The target was ribosomal RNA large subunit methyltransferase E from Candidatus Bathyarchaeota archaeon.

Target sequence: MARRRNLKRWLEARRKDQYYRRAKEQGYRSRAAYKLLEVLDKFHIIHEGDKVLDLGAAPGGWSQVASEIAGDSGLVVSVDLKPIEPFQRDNIKVLNLDISSGDALSLLRSVSGDGFNVIISDASPNITGAWDLDHYRQMSLASTVIDLAEEILRPGGNLLVKLFDGPEVKPFKDKVKGMFKYVKLIKPKASRIKSSEIYLLGVGFKASKPPLRRLQGHPS

Starting minibinder: LEELRRIVEALKARIKALRALLRKVRQNKTLGRETKIAMERSVRNQMIDAAELKYLVEQEIARLEQ

Co-folded model of the target and the binder:
């Protein structure tokens, strides 16, 4: 009786969740949208008017969620090496870009102006099934995201980045703890139970530099 | 077969040494930011290369044991 009541209440809460209903109604491009919706239900890291950078965005489920919350006054910049089909919303810009390339920072500065309020990344390499190889590849990608965030995340900004659990997670979290007011590791229920997938949430970026300024970095 | 197993153990030891080196680079207080980023990237790439080779050797061991 109590176990059935708890499950029924959980299912009803999920159906009443505004983000869950929006995912169902909109037919989000991927189930990955549900992972972001779960995080946003607990941690309100995206607000109306925000500039949001979505890394590893293809096919675009996270960008759809972020765009709805940021609204017409906000901007979502969707970045992937893979093609991303155009969105019907005007507040999403698509960049076909390798974030590890030498061009990435200057391009992202040109579209963001004063930087981003939020960086979200569900980017991952091709999965081999070899846990340590997958782990080290993912941690290298996450490290690139953090290095980028130091340059373009606005003071007070928020971060959500995909990791694969393993021995380098603790050292990575310890480094990121110095950069944000609050850091947490999250395992969304929408993630596969046996996957090593986790997310690092950073809230309240502690900028050591002034906000980014446009037009100052011209080469010559 | 036993030679392949020895290669796996050597690669495990190399990864352990590279993890220790990565910690030393992160803790260095005299490196500039761009130099530190570049050195960290280099060490992580070496860890990935070692892990990839270990995976390939482990697959060959598994094939031979069938």
């Amino acid at each position: 009786m109590a176990r059935r009541r708890n499950l029924k209440r959980w299912l009803e809460a999920r159906r009443k969740d505004q983000y869950y209903r929006r995912a169902k109604e909109q037919g989000y491009r991927s189930r990955a949208a549900y992972k972001l919706l779960e995080v946003l239900d607990k941690f309100h890291i995206i607000h109306e008017g925000d500039k949001v950078l979505d890394l590893g965005a293809a096919p675009g489920g996270w960008s759809q969620v972020a765009s709805e919350i940021a609204g017409d006054s906000g901007l979502v910049v969707s970045v992937d090496l893979k093609p991303i089909e155009p969105f019907q919303r005007d507040n999403i810009k698509v960049l076909n870009l390798d974030i590890s390339s030498g061009d990435a920072l200057s391009l992202l500065r040109s579209v963001s102006g004063d930087g981003f309020n939020v960086i979200i990344s569900d980017a991952s390499p091709n999965i081999t099934g070899a846990w340590d190889l997958d782990h080290y590849r993912q941690m290298s990608l996450a490290s690139t995201v953090i290095d980028l965030a130091e340059e373009i995340l606005r003071p007070g900004g928020n971060l959500l980045v995909k990791l694969f659990d393993g021995p380098e997670v603790k050292p990575f979290k310890d480094k990121v703890k110095g950069m944000f007011k609050y850091v947490k590791l999250i395992k969304p229920k929408a993630s596969r139970i046996k996957s090593s997938e986790i997310y690092l949430l950073g809230v309240g970026f502690k900028a050591s530099k002034p906000p980014l300024r446009r037009l100052q970095g011209h080469p010559s | 077969l036993e030679e392949l197993r020895r290669i796996v153990e050597a690669l495990k030891a190399r990864i352990k040494a590279l993890r220790a080196l990565l910690r030393k680079v992160r803790q260095n207080k005299t490196l500039g930011r761009e130099t530190k980023i570049a050195m960290e990237r280099s060490v992580r790439n070496q860890m990935i290369d070692a892990a990839e080779l270990k995976y390939l050797v482990e697959q060959e061991i598994a094939r031979l044991e069938q």

All structures and effects on binding here are a prediction model's estimates, presumably reasonable but never measured.

The first mutant, Q27K in binder helix 1, was predicted to do little to binding. Neither glutamine nor lysine kept up a contact with the target, so the added charge had no evident partner. The starting design remained the parent, the design on which the next mutant was built.

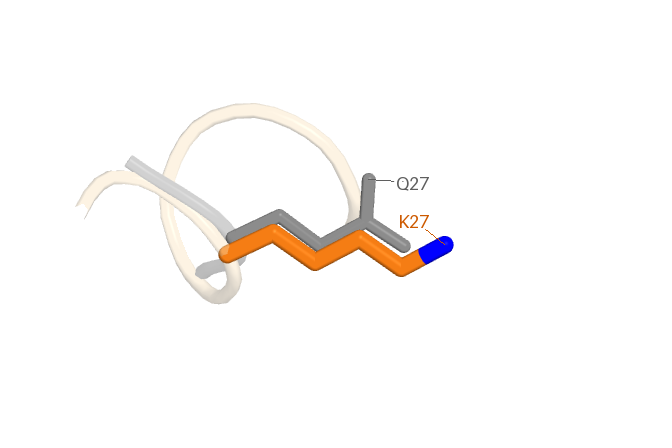
Q27K, with the old side chain gray and the new one orange; target residues, blue in the close-ups, are too distant to be drawn here. The close-ups each come from a single predicted structure, whose polar contacts are dashed; the description keeps to bonds found in a majority of the models.

For M39K+L53A, both in helix 2, predicted affinity went up. Neither position engaged the target steadily before or after, so the contacts did not explain the gain, and neither mutation could be credited alone. Both passed into the new parent.

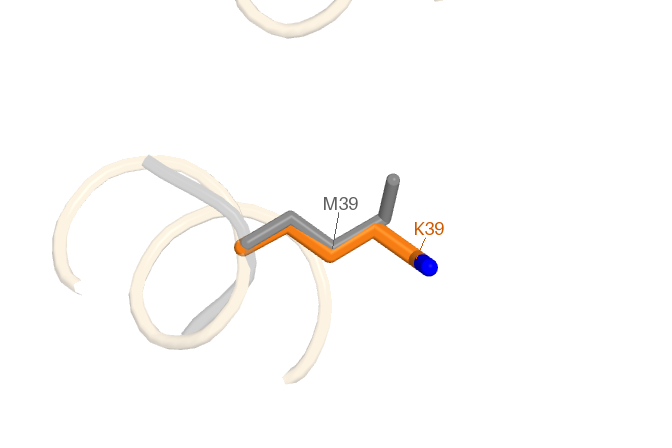
M39K, with no target residue near enough to show.

According to the structural model, R19N+L22R in helix 1 greatly decreased binding. Binder R19 had formed a salt bridge with target E168, rested against it, and hydrogen-bonded to the backbone of target P167, while binder L22 only grazed E168. The mutant could not be placed reliably on the target. Asparagine lacks arginine's reach and charge, a plausible cause, though L22R may have contributed. The parent was kept.

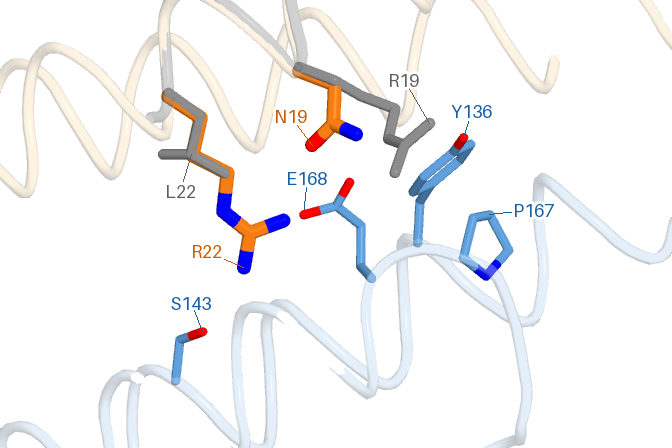
R19N+L22R laid onto the parent's pose, with target Y136, S143, P167 and E168.

Introducing R19H+R33H, one in each helix, lowered predicted affinity. Binder H19 lay against target Y136, P167 and E168 and hydrogen-bonded to Y136 and E168, but the salt bridge was gone. Binder R33 had formed salt bridges with target E150 and E151 and a hydrogen bond to the backbone of D147; H33 offered only a hydrogen bond to E150. Short, mostly neutral histidines probably suited these acidic sites less well, despite gains elsewhere such as a salt bridge from binder R41 to target D147. The pair was dropped.

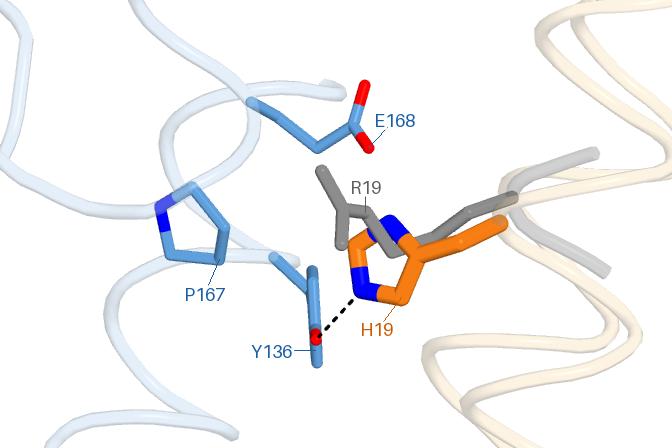
R19H beside target Y136, P167 and E168.

Computed binding after E52M+Y55G, in helix 2, was far weaker. Binder E52 had touched target L133 and paired with the positive charge of R137, while binder Y55 rested on target A130. No dependable bound arrangement emerged for the mutant. The lost charge pair, the lost ring and glycine's tendency to loosen helices could each have mattered. Neither mutation was retained.

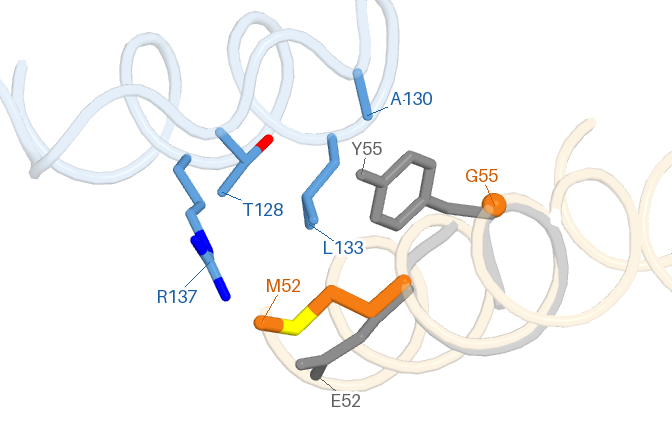
E52M+Y55G superimposed on the parent's pose, with target T128, A130, L133 and R137.

Following L11N+Y55M, the target was expected to be bound better than by the parent. Binder position 11, in helix 1, had no lasting target contact with either side chain. In helix 2, M55 kept tyrosine's contact with target A130 and added L133. Flexible, nonpolar methionine may have fitted this hydrophobic patch better, although it was never tested apart from L11N. This mutant became the parent.

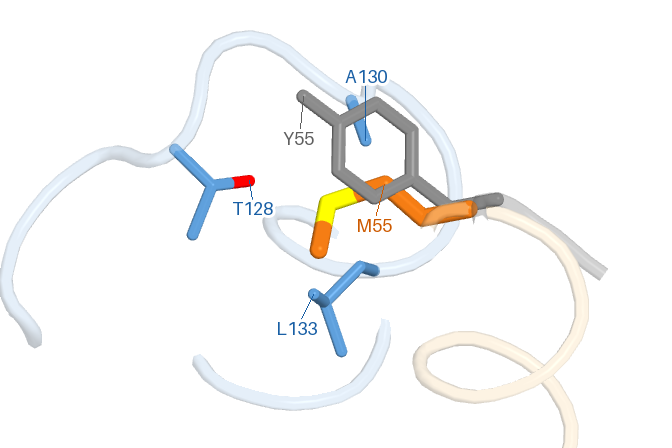
Y55M near target T128, A130 and L133.

Next came R44Y+A51I in helix 2, and the prediction was sharply reduced binding. Binder R44 had lain along target S140 and S143; Y44 instead met Y136, M139, S140 and E168, hydrogen-bonding to the last. Binder I51 added target Y136 to alanine's contacts with D132 and L133. Meanwhile, binder I15 lost target Y136 and binder R19 lost target P167. The new contacts may therefore have displaced more useful ones, and the parent stood.

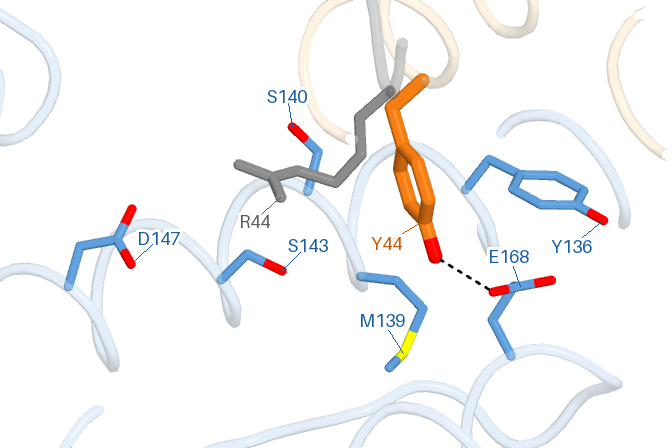
R44Y among target Y136, M139, S140, S143, D147 and E168.

For I15M in helix 1, predicted affinity stayed about level. Methionine leaned on target Y136 as isoleucine had, suggesting that either nonpolar side chain could serve against that ring. The salt bridge from binder E52 to target R137 disappeared without an evident net cost. The parent kept I15.

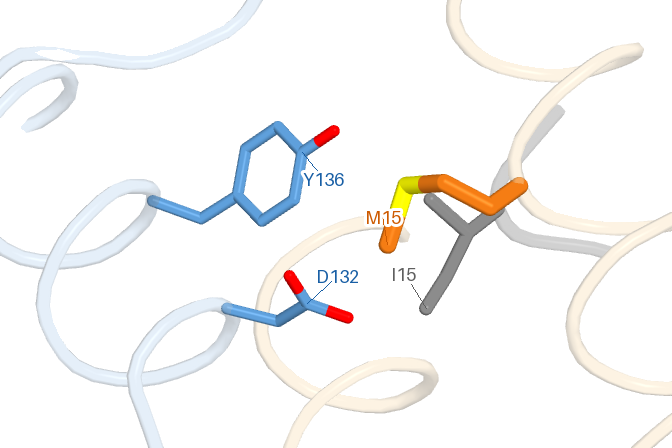
I15M with target D132 and Y136.

In the structural model, A51Q+K54E in helix 2 decreased binding severely. Binder A51 had sat against target D132 and L133, and binder K54 had formed a salt bridge with D132. The mutant's placement was uncertain, but glutamine might have crowded a tight spot, and glutamate would have set a negative charge beside an aspartate. Both were discarded.

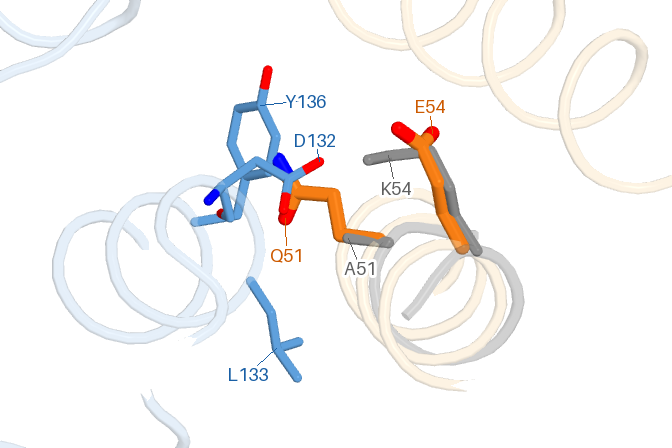
A51Q+K54E overlaid on the parent's pose, with target D132, L133 and Y136.

Introducing I48F into helix 2 greatly lowered the binder's computed affinity. Isoleucine had nestled against target Y136 and R137, whereas with phenylalanine the model found no convincing complex. Both residues are hydrophobic, so this single mutation pointed to shape: a large, rigid ring probably did not fit. I48 stayed.

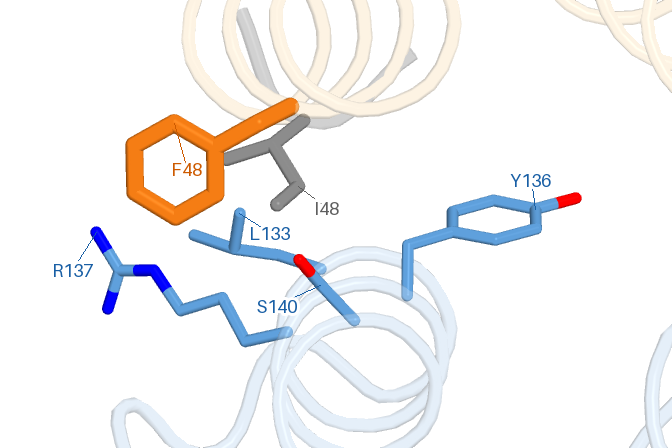
I48F placed on the parent's pose, with target L133, Y136, R137 and S140.

Modelled binding after I15F+R23Q, in helix 1, was much weaker. Binder F15 still touched target Y136, while Q23 gave up arginine's glancing contact with target P171. Binder R19 also stopped resting against target E168. The larger ring may have disturbed the neighbouring packing, but the two mutations were not separated. The parent was unchanged.

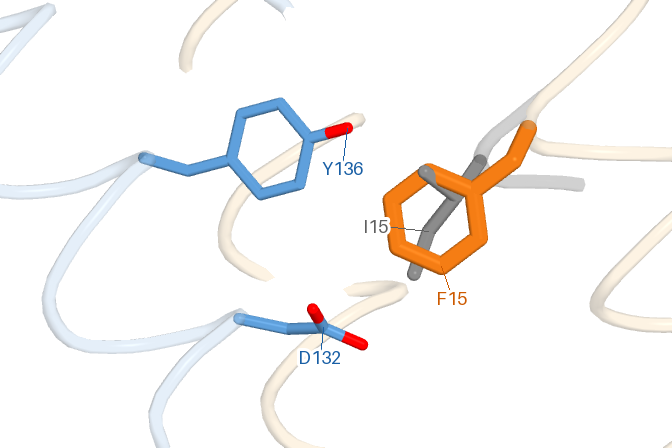
I15F next to target D132 and Y136.

Following M47K+A51H in helix 2, the target was predicted to be bound far worse than by the parent. Binder M47 had contacted target Y136 and E168, with binder A51 close against target D132 and L133. The mutant had no trustworthy docked structure. Burying lysine's charge could have been costly, and histidine could have been too bulky. Every larger residue tried at position 51 had accompanied a large predicted loss, though always with a second mutation. This pair was also set aside.

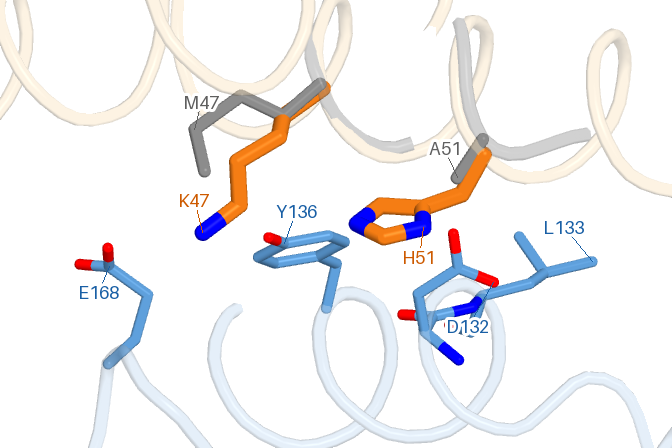
M47K+A51H laid onto the parent's pose, with target D132, L133, Y136 and E168.

R33N, alone in helix 2, drew a prediction of reduced binding. Asparagine only brushed target E150, giving up arginine's salt bridges to E150 and E151 and its hydrogen bond to the D147 backbone. Binder R19, M47 and A51 lost some contact too. Together with the earlier histidine mutant, this suggested that the acidic patch favored a long, positive side chain. R33 was retained.

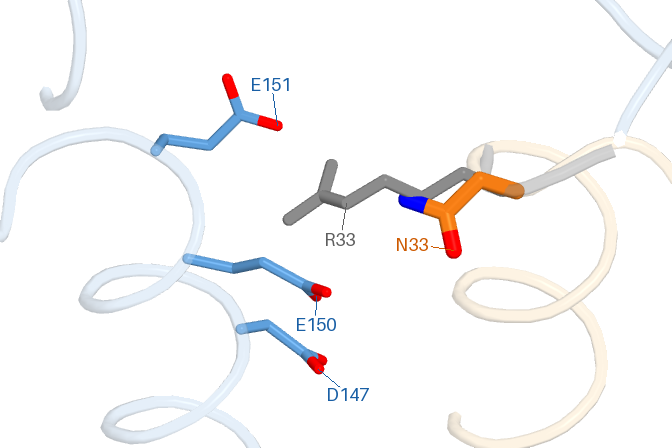
R33N facing target D147, E150 and E151.

For R19Y in helix 1, predicted affinity fell steeply. Tyrosine preserved the hydrogen bond to the backbone of target P167 and still lay against E168, but could not form the salt bridge. Elsewhere, binder M47 lost target E168 and binder A51 lost target D132, while binder R44 gained a hydrogen bond to target S143. Asparagine, histidine and tyrosine all lack arginine's dependable positive charge, which probably mattered at position 19. The parent kept its arginine.

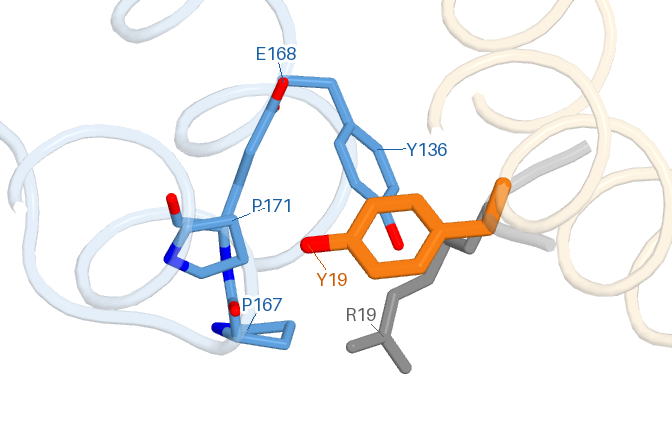
R19Y with target Y136, P167, E168 and P171.

According to the model, R44V+K54R in helix 2 caused a large decrease in binding. Binder R54 maintained the salt bridge to target D132, but V44 scarcely reached target Y136 and S140, where arginine had lain along S140 and S143. Binder R19 and R33 lost their hydrogen bonds to the target backbone, although binder R41 gained a salt bridge to target D147. Valine, short and poorly suited to helices, seemed the likelier cause, but K54R could not be excluded. Neither was carried forward.

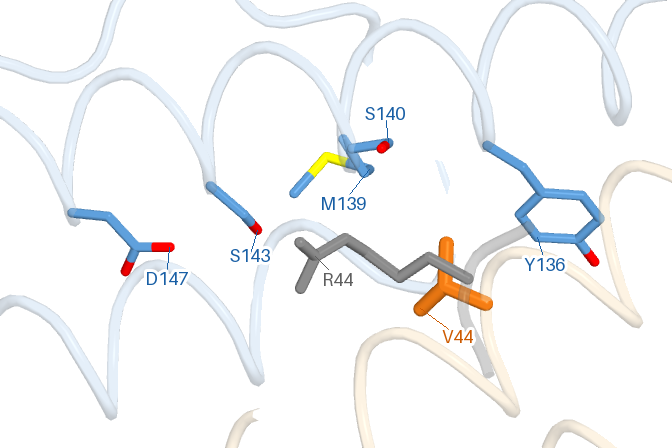
R44V near target Y136, M139, S140, S143 and D147.

Introducing R23L into helix 1 left predicted affinity about the same. The faint contact with target P171 vanished, as did that between binder A51 and target D132, so neither appeared essential in this parent. R23 stayed in place.

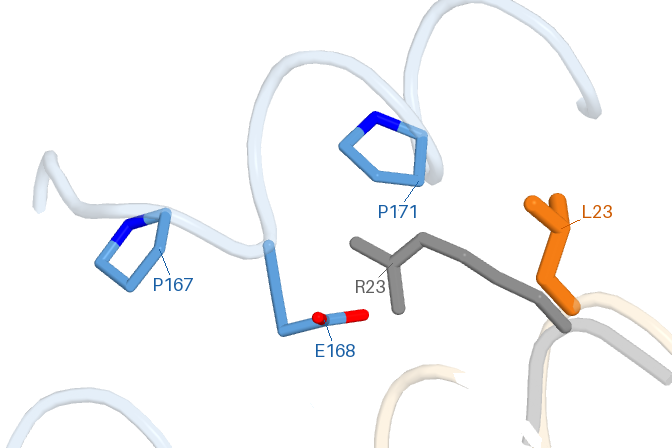
R23L beside target P167, E168 and P171.

Predicted binding after R26E, in helix 1, was stronger. Binder R26 had formed a salt bridge with target E168 but also sat near the positive target K175. E26 made no persistent target contact, and binder R19 gained contact with target Y136. Relief of the repulsion, perhaps with better seating of R19, apparently outweighed the lost salt bridge. The mutation was kept.

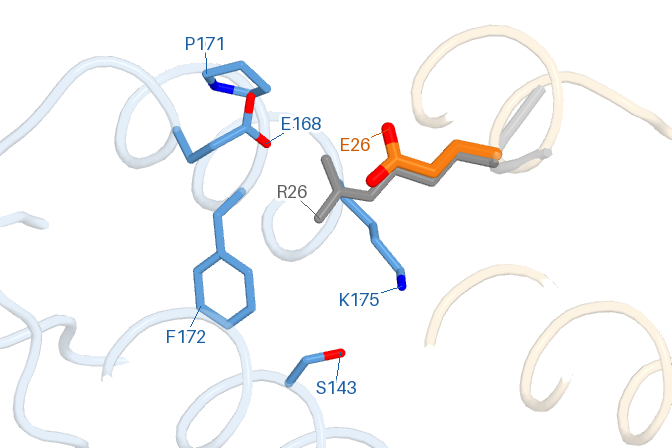
R26E with target S143, E168, P171, F172 and K175.

The best design overall thus carried L11N+R26E+M39K+L53A+Y55M. It was predicted to bind far better than the starting design, and its interface was modelled with confidence.

Final sequence: LEELRRIVEANKARIKALRALLRKVEQNKTLGRETKIAKERSVRNQMIDAAEAKMLVEQEIARLEQ

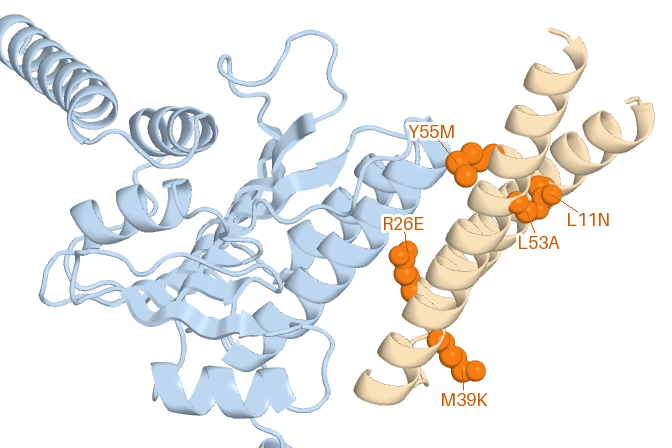
The whole final complex, with the target pale blue, the binder pale orange and the side chains that differ from the start as orange spheres.

Overall, the predictions favored a closely fitted nonpolar centre over target A130, L133 and Y136. On the binder, that meant isoleucine or methionine at 15, methionine at 47, isoleucine at 48, a small alanine at 51 and probably methionine at 55. Around it they favored long, positive side chains: binder R19 at target E168 and the P167 backbone, binder R33 at target E150 and E151, binder R44 along target S140 and S143, and binder K54 at target D132. In the final model, binder R23, E40, R41 and E52 also formed salt bridges with target E168, K175, D147 and R137, respectively, though not every salt bridge had appeared necessary.

The predictions argued most directly against replacing binder R19 or R33, putting phenylalanine at 48, or keeping a positive charge at 26 beside target K175. Less certainly, since the evidence came from paired mutations, they disfavored a ring at binder position 15, tyrosine or valine at 44, lysine at 47, bulk at 51, a negative charge at 54 and glycine at 55.